# Varying a minibinder against a DUF4367 domain-containing protein

The target is a DUF4367 domain-containing protein from Bacillaceae.

Target sequence: MRRLLVYYLTLSLILIGCSNEETNLTSFNNSELKSKLEEQSFHPKVPTKLPFKVSDTSFDAGPPDQKSNTYIIDFYGTENEHLGLTVSRGVAVSTNLETTGVEIGDEKGKFAENKNGVKYLSWEDEGIRYQLQYFSKTSDTEVNKGELIETAKLFQ

Starting binder sequence: MTLLEAILEILVYRRMKKLAGKGGHLAGVKITKEAYEDILLVLKPYADEYALERDPEEVKKKIEEIVDELMEKYKKKEEKEEKQ

A model of the two together, with the target as the first chain:
């Protein structure tokens, strides 16, 4: 009886550890976004999958007579999800948010969550800085740290 | 320039375009370099304060409020000069 209970508890712990990831990334057609970026001064990687189905994408840069070192890209989901992406080159970054080091494939990144539940994931690749911002209050859709990391791994 | 300053520049320009563009509250108003630079000077002291302590969406809304007020001011100034 007790030995069977120990095996059952051990098996349950293993199953819980193996089933804790519900990564459900959705394919994102990035061809229009890539086309807009070809007109710009630098060409960051863009996502190929997102943690929700996208209904609209926005791209913002500064005035056209100024060469911008930063772009803001917003992904809006069909269930009111909002994921922000900021890409920059050659700008200084400072923040008072406490960050935790994470790994994004072979890259090192930083994760933070502010007091309003906004999740930030940032990394640098080939001199370009990337920051994802998930705005958790706009929808009931949960996007966790692991899903943000998997999204970042799939930038191309 | 800092990342926060670069974001502010983009958000200000985006809001000005939305106000002056088709269907905007100030549709047809010309976006001048003078108006843009003046608005940036007003907002620059707020960039670090708002970004560090607040919900990013709340910060965006506050920036948009200030841009709207200043663009209205520039529209009224332009109208008075055209009547003279």
């Amino acid at each position: 009886m007790r030995r069977l209970l120990v095996y059952y508890l051990t098996l349950s712990l293993i199953l819980i550890g193996c089933s804790n990831e519900e990564t459900n990334l959705t394919s994102f057609n990035n061809s229009e976004l890539k086309s807009k970026l070809e007109e710009q001064s630098f060409h960051p990687k863009v996502p190929t999958k997102l943690p929700f189905k996208v209904s609209d994408t926005s791209f913002d840069a500064g005035p056209p007579d100024q060469k911008s070192n930063t772009y803001i890209i917003d992904f809006y989901g069909t269930e009111n999800e909002h994921l922000g992406l900021t890409v920059s080159r050659g700008v200084a970054v400072s923040t008072n948010l406490e960050t935790t080091g994470v790994e994004i494939g072979d890259e090192k990144g930083k994760f933070a969550e502010n007091k309003n539940g906004v999740k930030y994931l940032s990394w640098e690749d080939e001199g370009i800085r990337y920051q994802l911002q998930y705005f958790s209050k706009t929808s009931d859709t949960e996007v966790n740290k692991g899903e943000l990391i998997e999204t970042a791994k799939l930038f191309q | 320039m800092t990342l926060l300053e670069a974001i502010l520049e983009i958000l200000v320009y985006r809001r000005m375009k939305k106000l002056a563009g088709k269907g905007g509250h100030l549709a047809g108003v010309k976006i001048t370099k003078e108006a843009y630079e003046d608005i940036l000077l007003v907002l620059k002291p707020y960039a670090d304060e708002y970004a560090l302590e607040r919900d990013p969406e709340e910060v965006k809304k506050k920036i948009e409020e200030i841009v709207d007020e200043l663009m209205e001011k520039y529209k009224k100034k332009e109208e008075k000069e055209e009547k003279q």

None of these binders has been made or tested; their structures and binding effects are all predictions.

## I10M

Ile10, in the binder's first helix, rests against the target's Asp60, Ala61, Thr70 and Ile72. How does methionine fare there?

Prediction: The replacement is computed to be highly unfavorable, and the binder can no longer be placed reliably. A longer, unbranched side chain may fit this patch badly. The starting design stays.

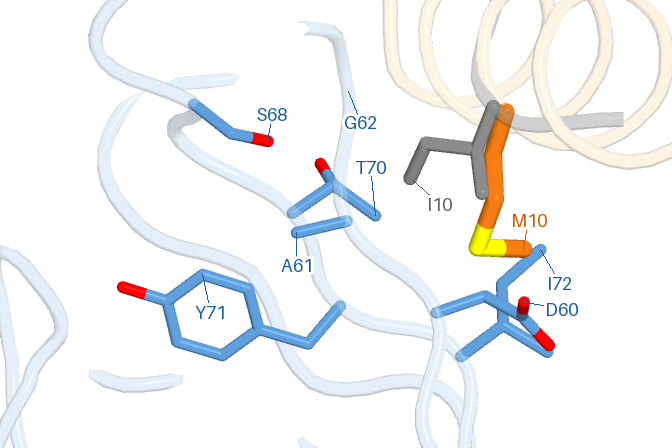
I10M overlaid on the earlier pose near target Asp60, Ala61, Thr70 and Ile72, with the old side chain gray, the new one orange and target residues blue. Dashes in these pictures mark polar contacts in a single prediction; the discussion ignores those that don't recur across predictions.

## E53R

Glu53, in the binder's third helix, has no lasting contact with the target. What happens if its charge is reversed?

Prediction: This variant ranks far worse, has no dependable pose and is dropped. Repulsion from the target's nearby Lys115 is one possible cause.

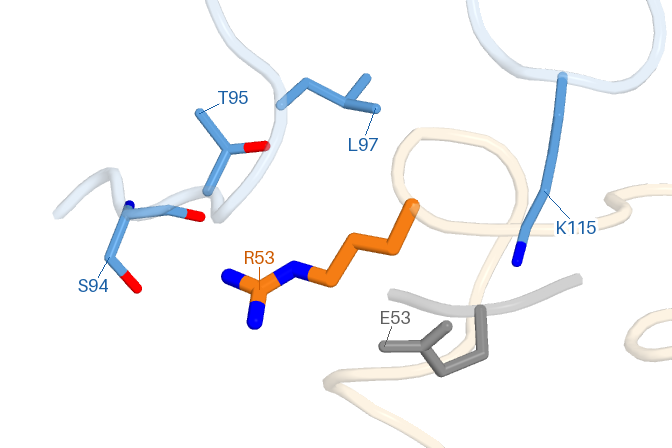
E53R overlaid on the earlier pose near target Ser94, Thr95, Leu97 and Lys115.

## D55I and E57K

The binder's loop residue Asp55 lies against target Asn116, while Glu57, in its fourth helix, grazes target Phe135. What do isoleucine and lysine do together?

Prediction: The pair is predicted to be damaging and is discarded. The pose becomes uncertain, and neither replacement can be blamed individually.

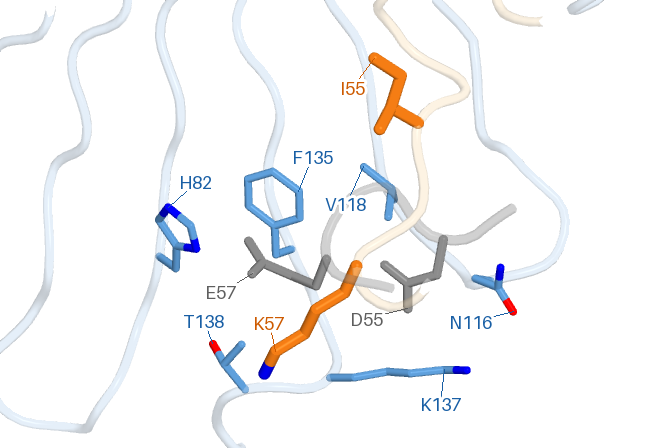
D55I and E57K overlaid on the earlier pose near target His82, Asn116 and Phe135.

## I10V

What if binder Ile10, against target Asp60, Ala61, Thr70 and Ile72, is shortened to valine?

Prediction: The variant is a better predicted binder and becomes the best design so far. Valine keeps the same partners, although binder Ile7 loses contact with target Ile72. Taken with methionine, this suggests a tight site that suits a compact, branched side chain.

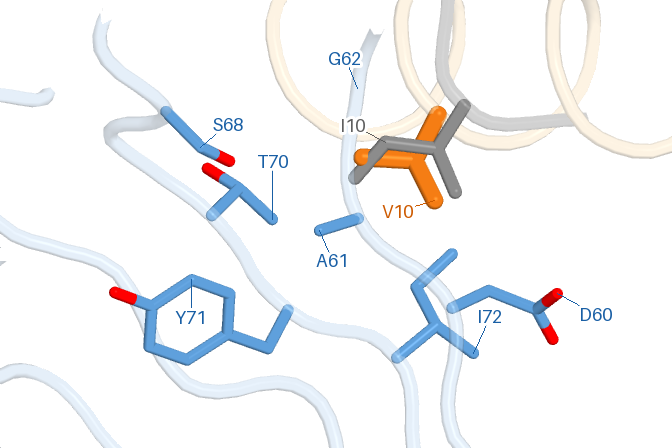
I10V beside target Asp60, Ala61, Thr70 and Ile72.

## K17H

In the best design so far, Lys17 forms a salt bridge with target Asp60. What does histidine do in its place?

Prediction: The replacement is predicted to be strongly deleterious, leaving no trustworthy pose, so Lys17 stays. Histidine is shorter and mostly uncharged at neutral pH, which probably makes it a weak partner for aspartate.

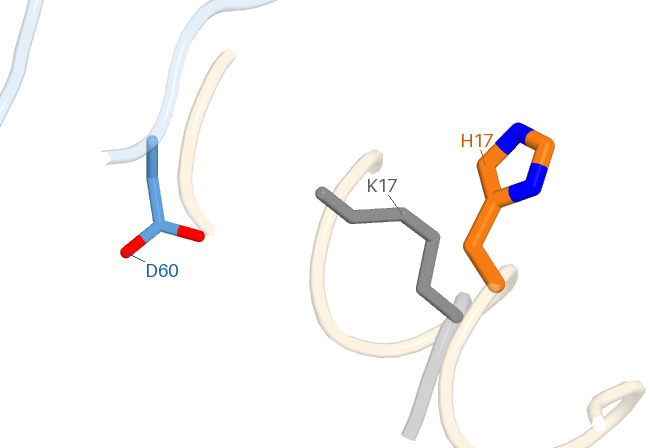
K17H near target Asp60.

## Y36A

Tyr36, in the binder's second helix, leans on target Pro63. What follows from removing its ring?

Prediction: Alanine is predicted to be tolerated, but is not adopted. It makes no lasting contact, and the binder shifts. Binder Glu9, Pro45 and Glu49 now meet target Pro63, Phe135 and Leu97, respectively, while binder Asp55 leaves target Asn116. The gains may offset the losses.

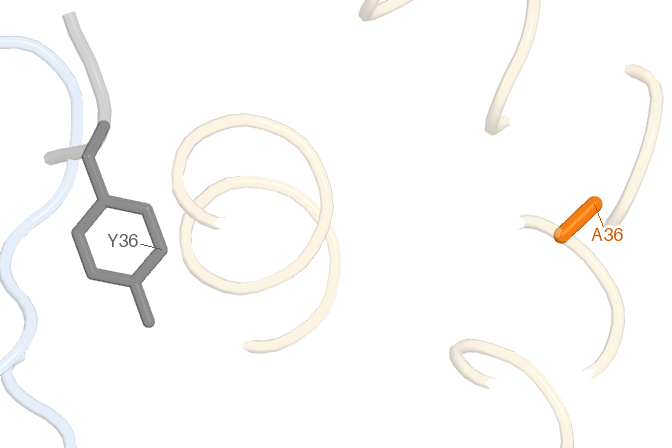
Y36A, with the old binder overlaid on the new pose and no target residue close enough to draw.

## T2Q

Thr2, just before the binder's first helix, brushes target Val91 and Ala92. Does a longer polar side chain matter?

Prediction: The variant ranks about the same, and Thr2 is kept. Glutamine lies against target Ala92 and hydrogen-bonds to the backbone of Ser94, but binder Asp55 loses target Asn116. An added hydrogen bond need not bring a net gain.

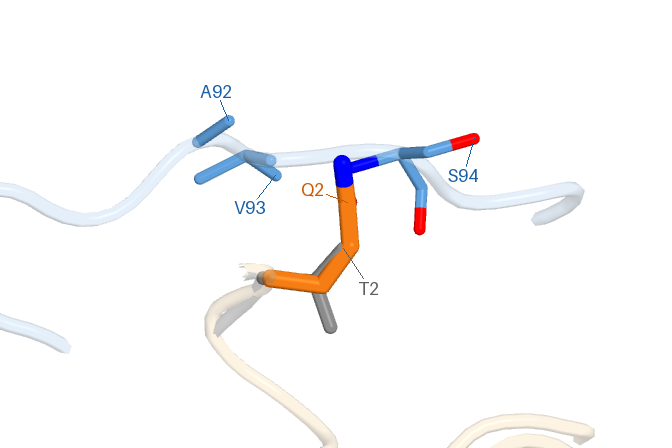
T2Q beside target Ala92, Val93 and Ser94.

## R54K

Arg54, in the binder's third helix, only skims target Asn114. How does lysine compare?

Prediction: The exchange is predicted to be neutral and is not retained. Lysine preserves the charge and lightly touches target Asn114 and Asn116, so little seems to depend on which basic residue sits here.

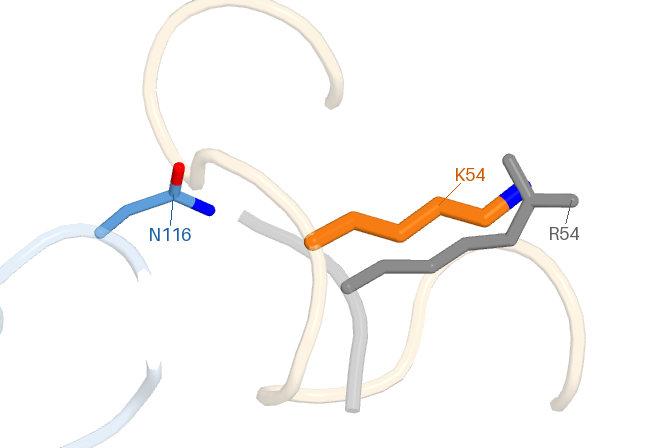
R54K near target Asn116.

## V10I and L52I

Binder Val10 contacts target Asp60, Ala61, Thr70 and Ile72, whereas Leu52, in the third helix, has no regular partner. What if both become isoleucine?

Prediction: This is a poorer predicted binder, and it is set aside despite added contacts. Ile10 also reaches target Tyr71, Ile52 meets target Asn96, binder Ile7 regains target Ile72, and binder Glu57 hydrogen-bonds to target His82. The result agrees with the earlier preference for valine, though L52I may contribute.

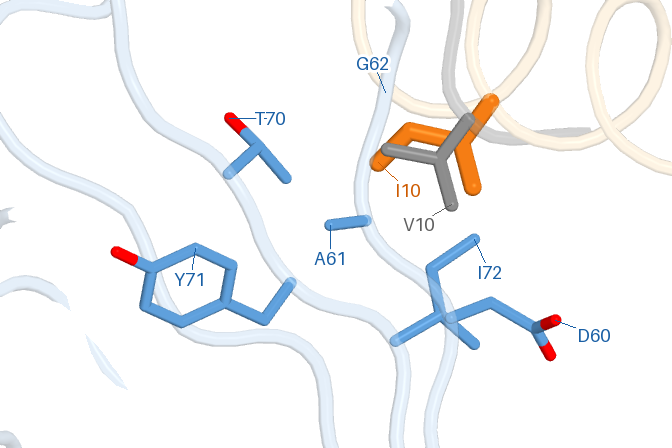
V10I beside target Asp60, Ala61, Thr70, Tyr71 and Ile72.

## E57Q

Binder Glu57 sits at the fringe of target His82 and Phe135. What does removing its charge do?

Prediction: Glutamine is computed to make little difference and is not carried forward. It settles against target Phe135, but that closer contact alone appears to count for little.

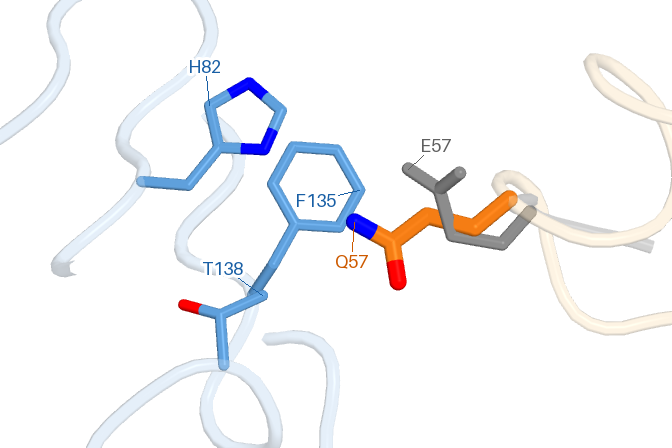
E57Q near target His82, Phe135 and Thr138.

## Y46K

Tyr46, in the binder's second helix, makes no consistent target contact. What comes of putting lysine there?

Prediction: The replacement is predicted to be advantageous and joins Val10 in the best design so far. Lysine has no consistent partner either, so the contacts do not explain the gain.

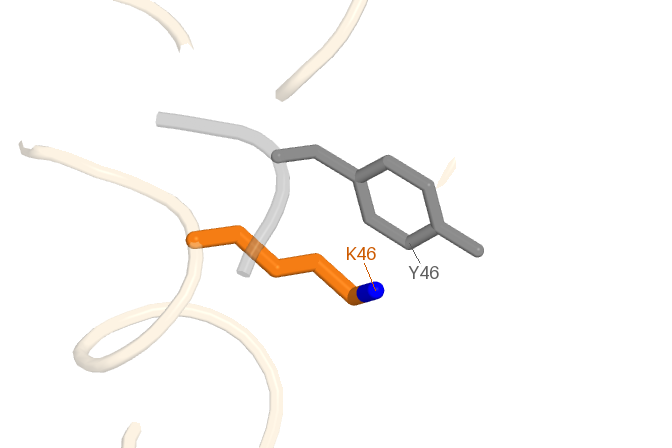
Y46K, with no target residue close enough to draw.

## Y36L

Binder Tyr36 still lies against target Pro63. How does leucine, hydrophobic but not aromatic, compare?

Prediction: The variant ranks worse, so tyrosine remains. Leucine keeps the Pro63 contact, and binder Glu53 gains a salt bridge with target Lys115. Since alanine is tolerated in an earlier design, losing the ring is not a sufficient explanation.

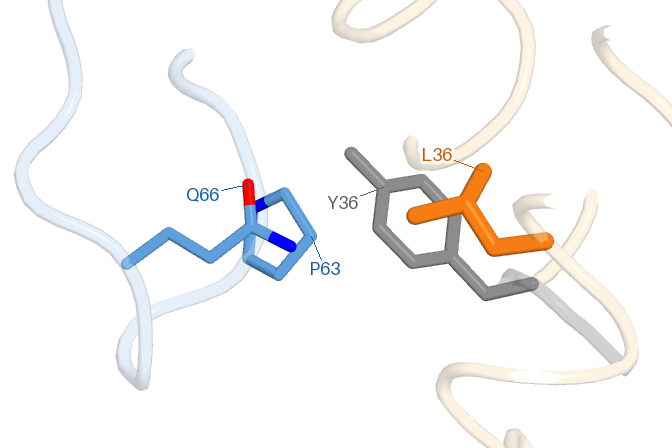
Y36L beside target Pro63 and Gln66.

## E57A

What if binder Glu57, in slight contact with target Phe135, is trimmed to alanine?

Prediction: The ranking hardly moves, and the replacement is left out. Alanine has no lasting contact, while the backbone of binder Leu52 hydrogen-bonds to target Tyr120 and binder Glu53 meets target Asn96. The glutamate at 57 seems dispensable.

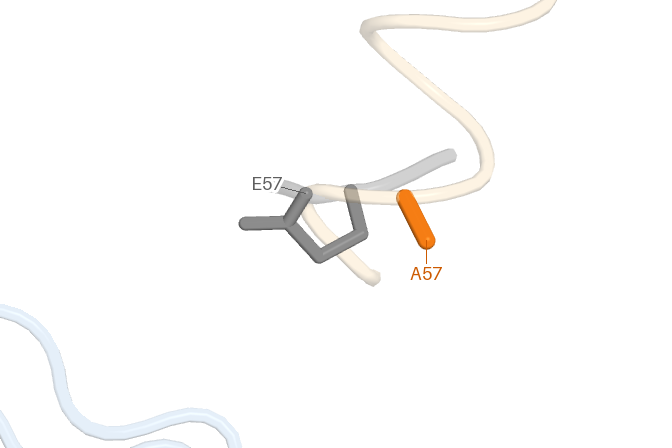
E57A, with the old binder overlaid on the new pose and no target residue close enough to draw.

## A6S and E57K

Ala6, in the binder's first helix, lightly touches target Thr70 and Val91, and binder Glu57 grazes target Phe135. What do serine and lysine do together?

Prediction: The pair is computed to be favorable, and both enter the best design so far. Ser6 hydrogen-bonds to target Thr70. Lys57 hydrogen-bonds to target His82 and lies along Phe135 and Thr138, while binder Leu3 gains contact with target Val93. Either replacement could be responsible, especially as E57K also appears in the poorer variant with D55I.

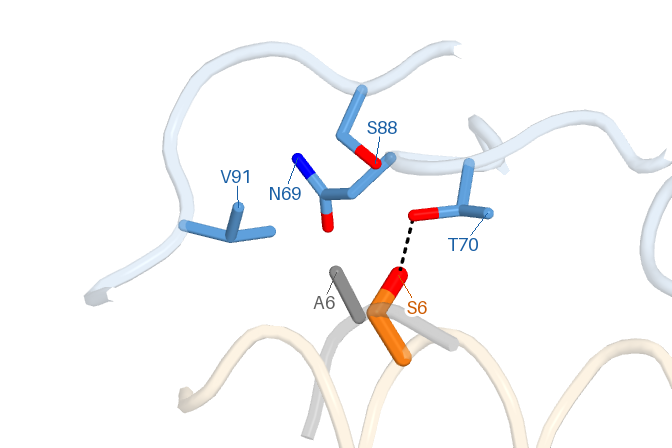
A6S beside target Asn69, Thr70, Ser88 and Val91.

## L3A

Leu3, in the binder's first helix, nestles against target Val91, Val93 and Arg129, and its backbone hydrogen-bonds to that of Ala92. What does alanine do here?

Prediction: The variant is a much poorer predicted binder and is rejected. The backbone bond and Val93 contact survive, but Val91 and Arg129 are lost. Leucine's nonpolar bulk probably matters for covering this patch.

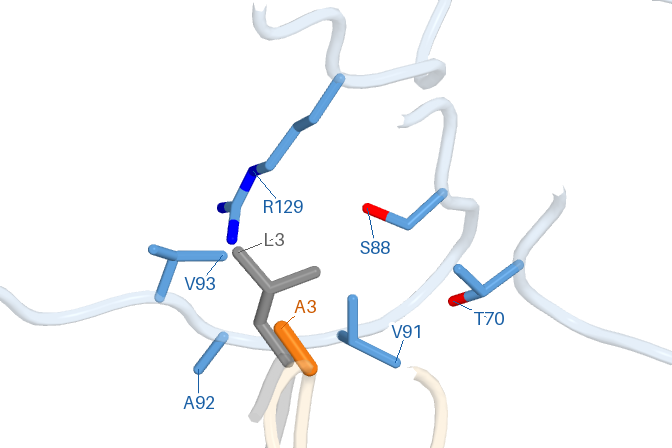
L3A near target Val91, Ala92, Val93 and Arg129.

## Y13R and E53K

Tyr13, in the binder's first helix, covers target Gly62, Pro63 and Pro64, and binder Glu53 now touches target Leu97. What if both become basic?

Prediction: The combination is predicted to be severely damaging and is not kept. The binder shifts, and Arg13 touches target Gly62 and hydrogen-bonds to the backbones of Ala61 and Gly62, but leaves both prolines. Lys53 has no steady partner, and binder Lys57 loses its bond to target His82. Aromatic rings stack well on proline, so losing tyrosine may hurt, but E53R shows that a basic residue at 53 can be harmful by itself.

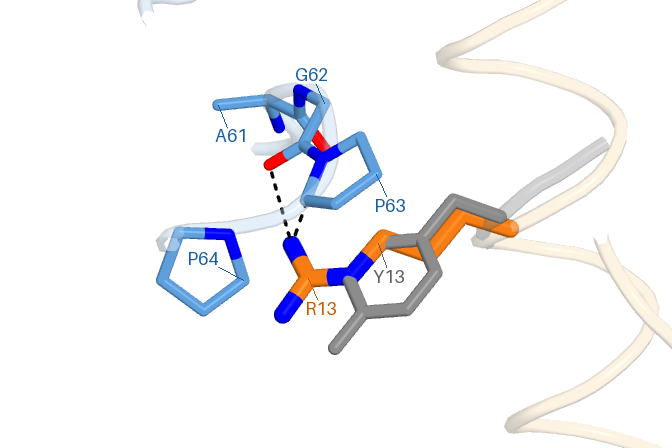
Y13R beside target Ala61, Gly62, Pro63 and Pro64.

## V59T

Val59, in the binder's fourth helix, has no persistent target contact. What does threonine, similar in shape but polar, change?

Prediction: The replacement is predicted to be beneficial, giving a new best design so far. Thr59 has no persistent contact either, but binder Glu53 now lies against target Thr95 and hydrogen-bonds to it and to the backbone of Asn96. The effect may therefore be indirect.

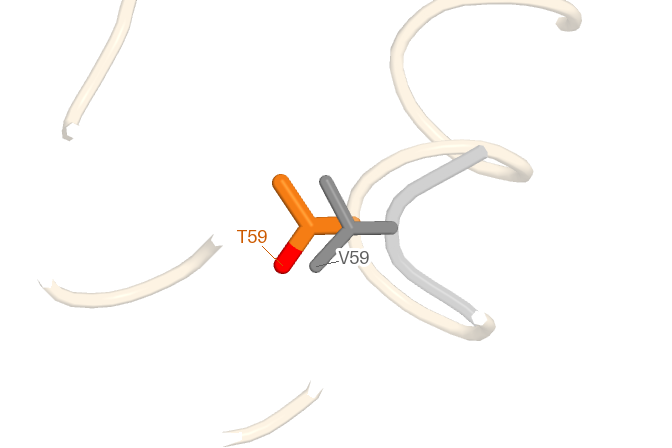
V59T, with no target residue close enough to draw.

## L3A with Thr59 present

Binder Leu3 now contacts target Val91 and Val93, with its backbone still bonded to Ala92. How does alanine fare in this setting?

Prediction: It ranks worse, though less drastically than before, and Leu3 stays. Ala3 holds the backbone bond and Val91 but loses Val93. In both settings, alanine seems too small to span the two valines.

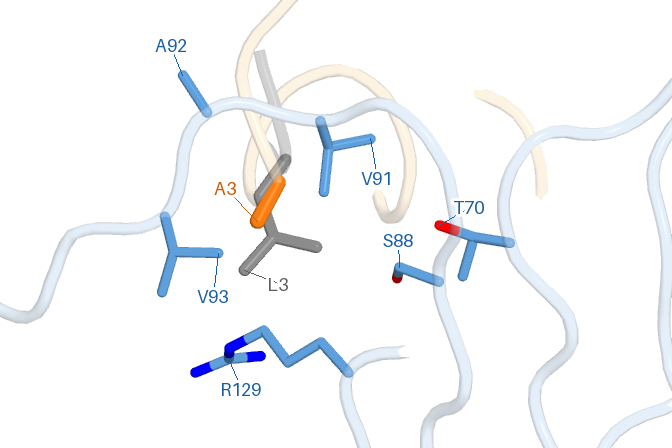
L3A near target Val91, Ala92, Val93 and Arg129.

## What this target wants from a binder

The best design overall carries A6S, I10V, Y46K, E57K and V59T. It ranks far better than the start and has a confidently modelled interface.

Final binder sequence: MTLLESILEVLVYRRMKKLAGKGGHLAGVKITKEAYEDILLVLKPKADEYALERDPKETKKKIEEIVDELMEKYKKKEEKEEKQ

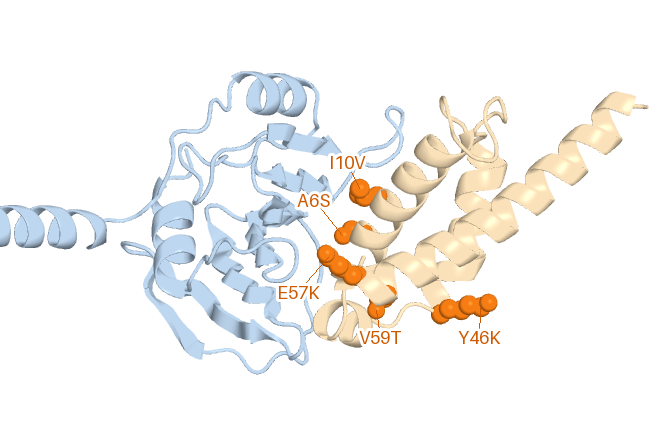
The final complex, with the target pale blue, the binder pale orange and side chains that differ from the start as orange spheres.

Along the binder's first helix, the predictions favor leucine's bulk at 3, across target Val91 and Val93, and a compact valine at 10, beside target Thr70 and Ile72. They favor lysine over histidine at 17, although its salt bridge is not among the final contacts. Binder Tyr13 and Tyr36 rest on the target's proline-containing loop, and Ser6 bonds to target Thr70. Binder Ile7 and Leu11 supply nonpolar contacts and Arg14 pairs with target Asp60 and Asp74, but these three are never varied.

Further along the binder, the predictions favor keeping Glu53, which bonds to target Thr95 and Asn96. Binder Asp55 bonds to target Asn116, and Pro56 and Lys57 lie against target Phe135. Lys57 is favored only as part of a pair with Ser6, while Lys46 and Thr59 are predicted to help without steady contacts of their own.

The predictions argue against alanine at binder position 3, methionine at 10, leucine at 36 and arginine at 53, and against the pairs Y13R with E53K and D55I with E57K. Extra contacts alone do not reliably make a better predicted binder.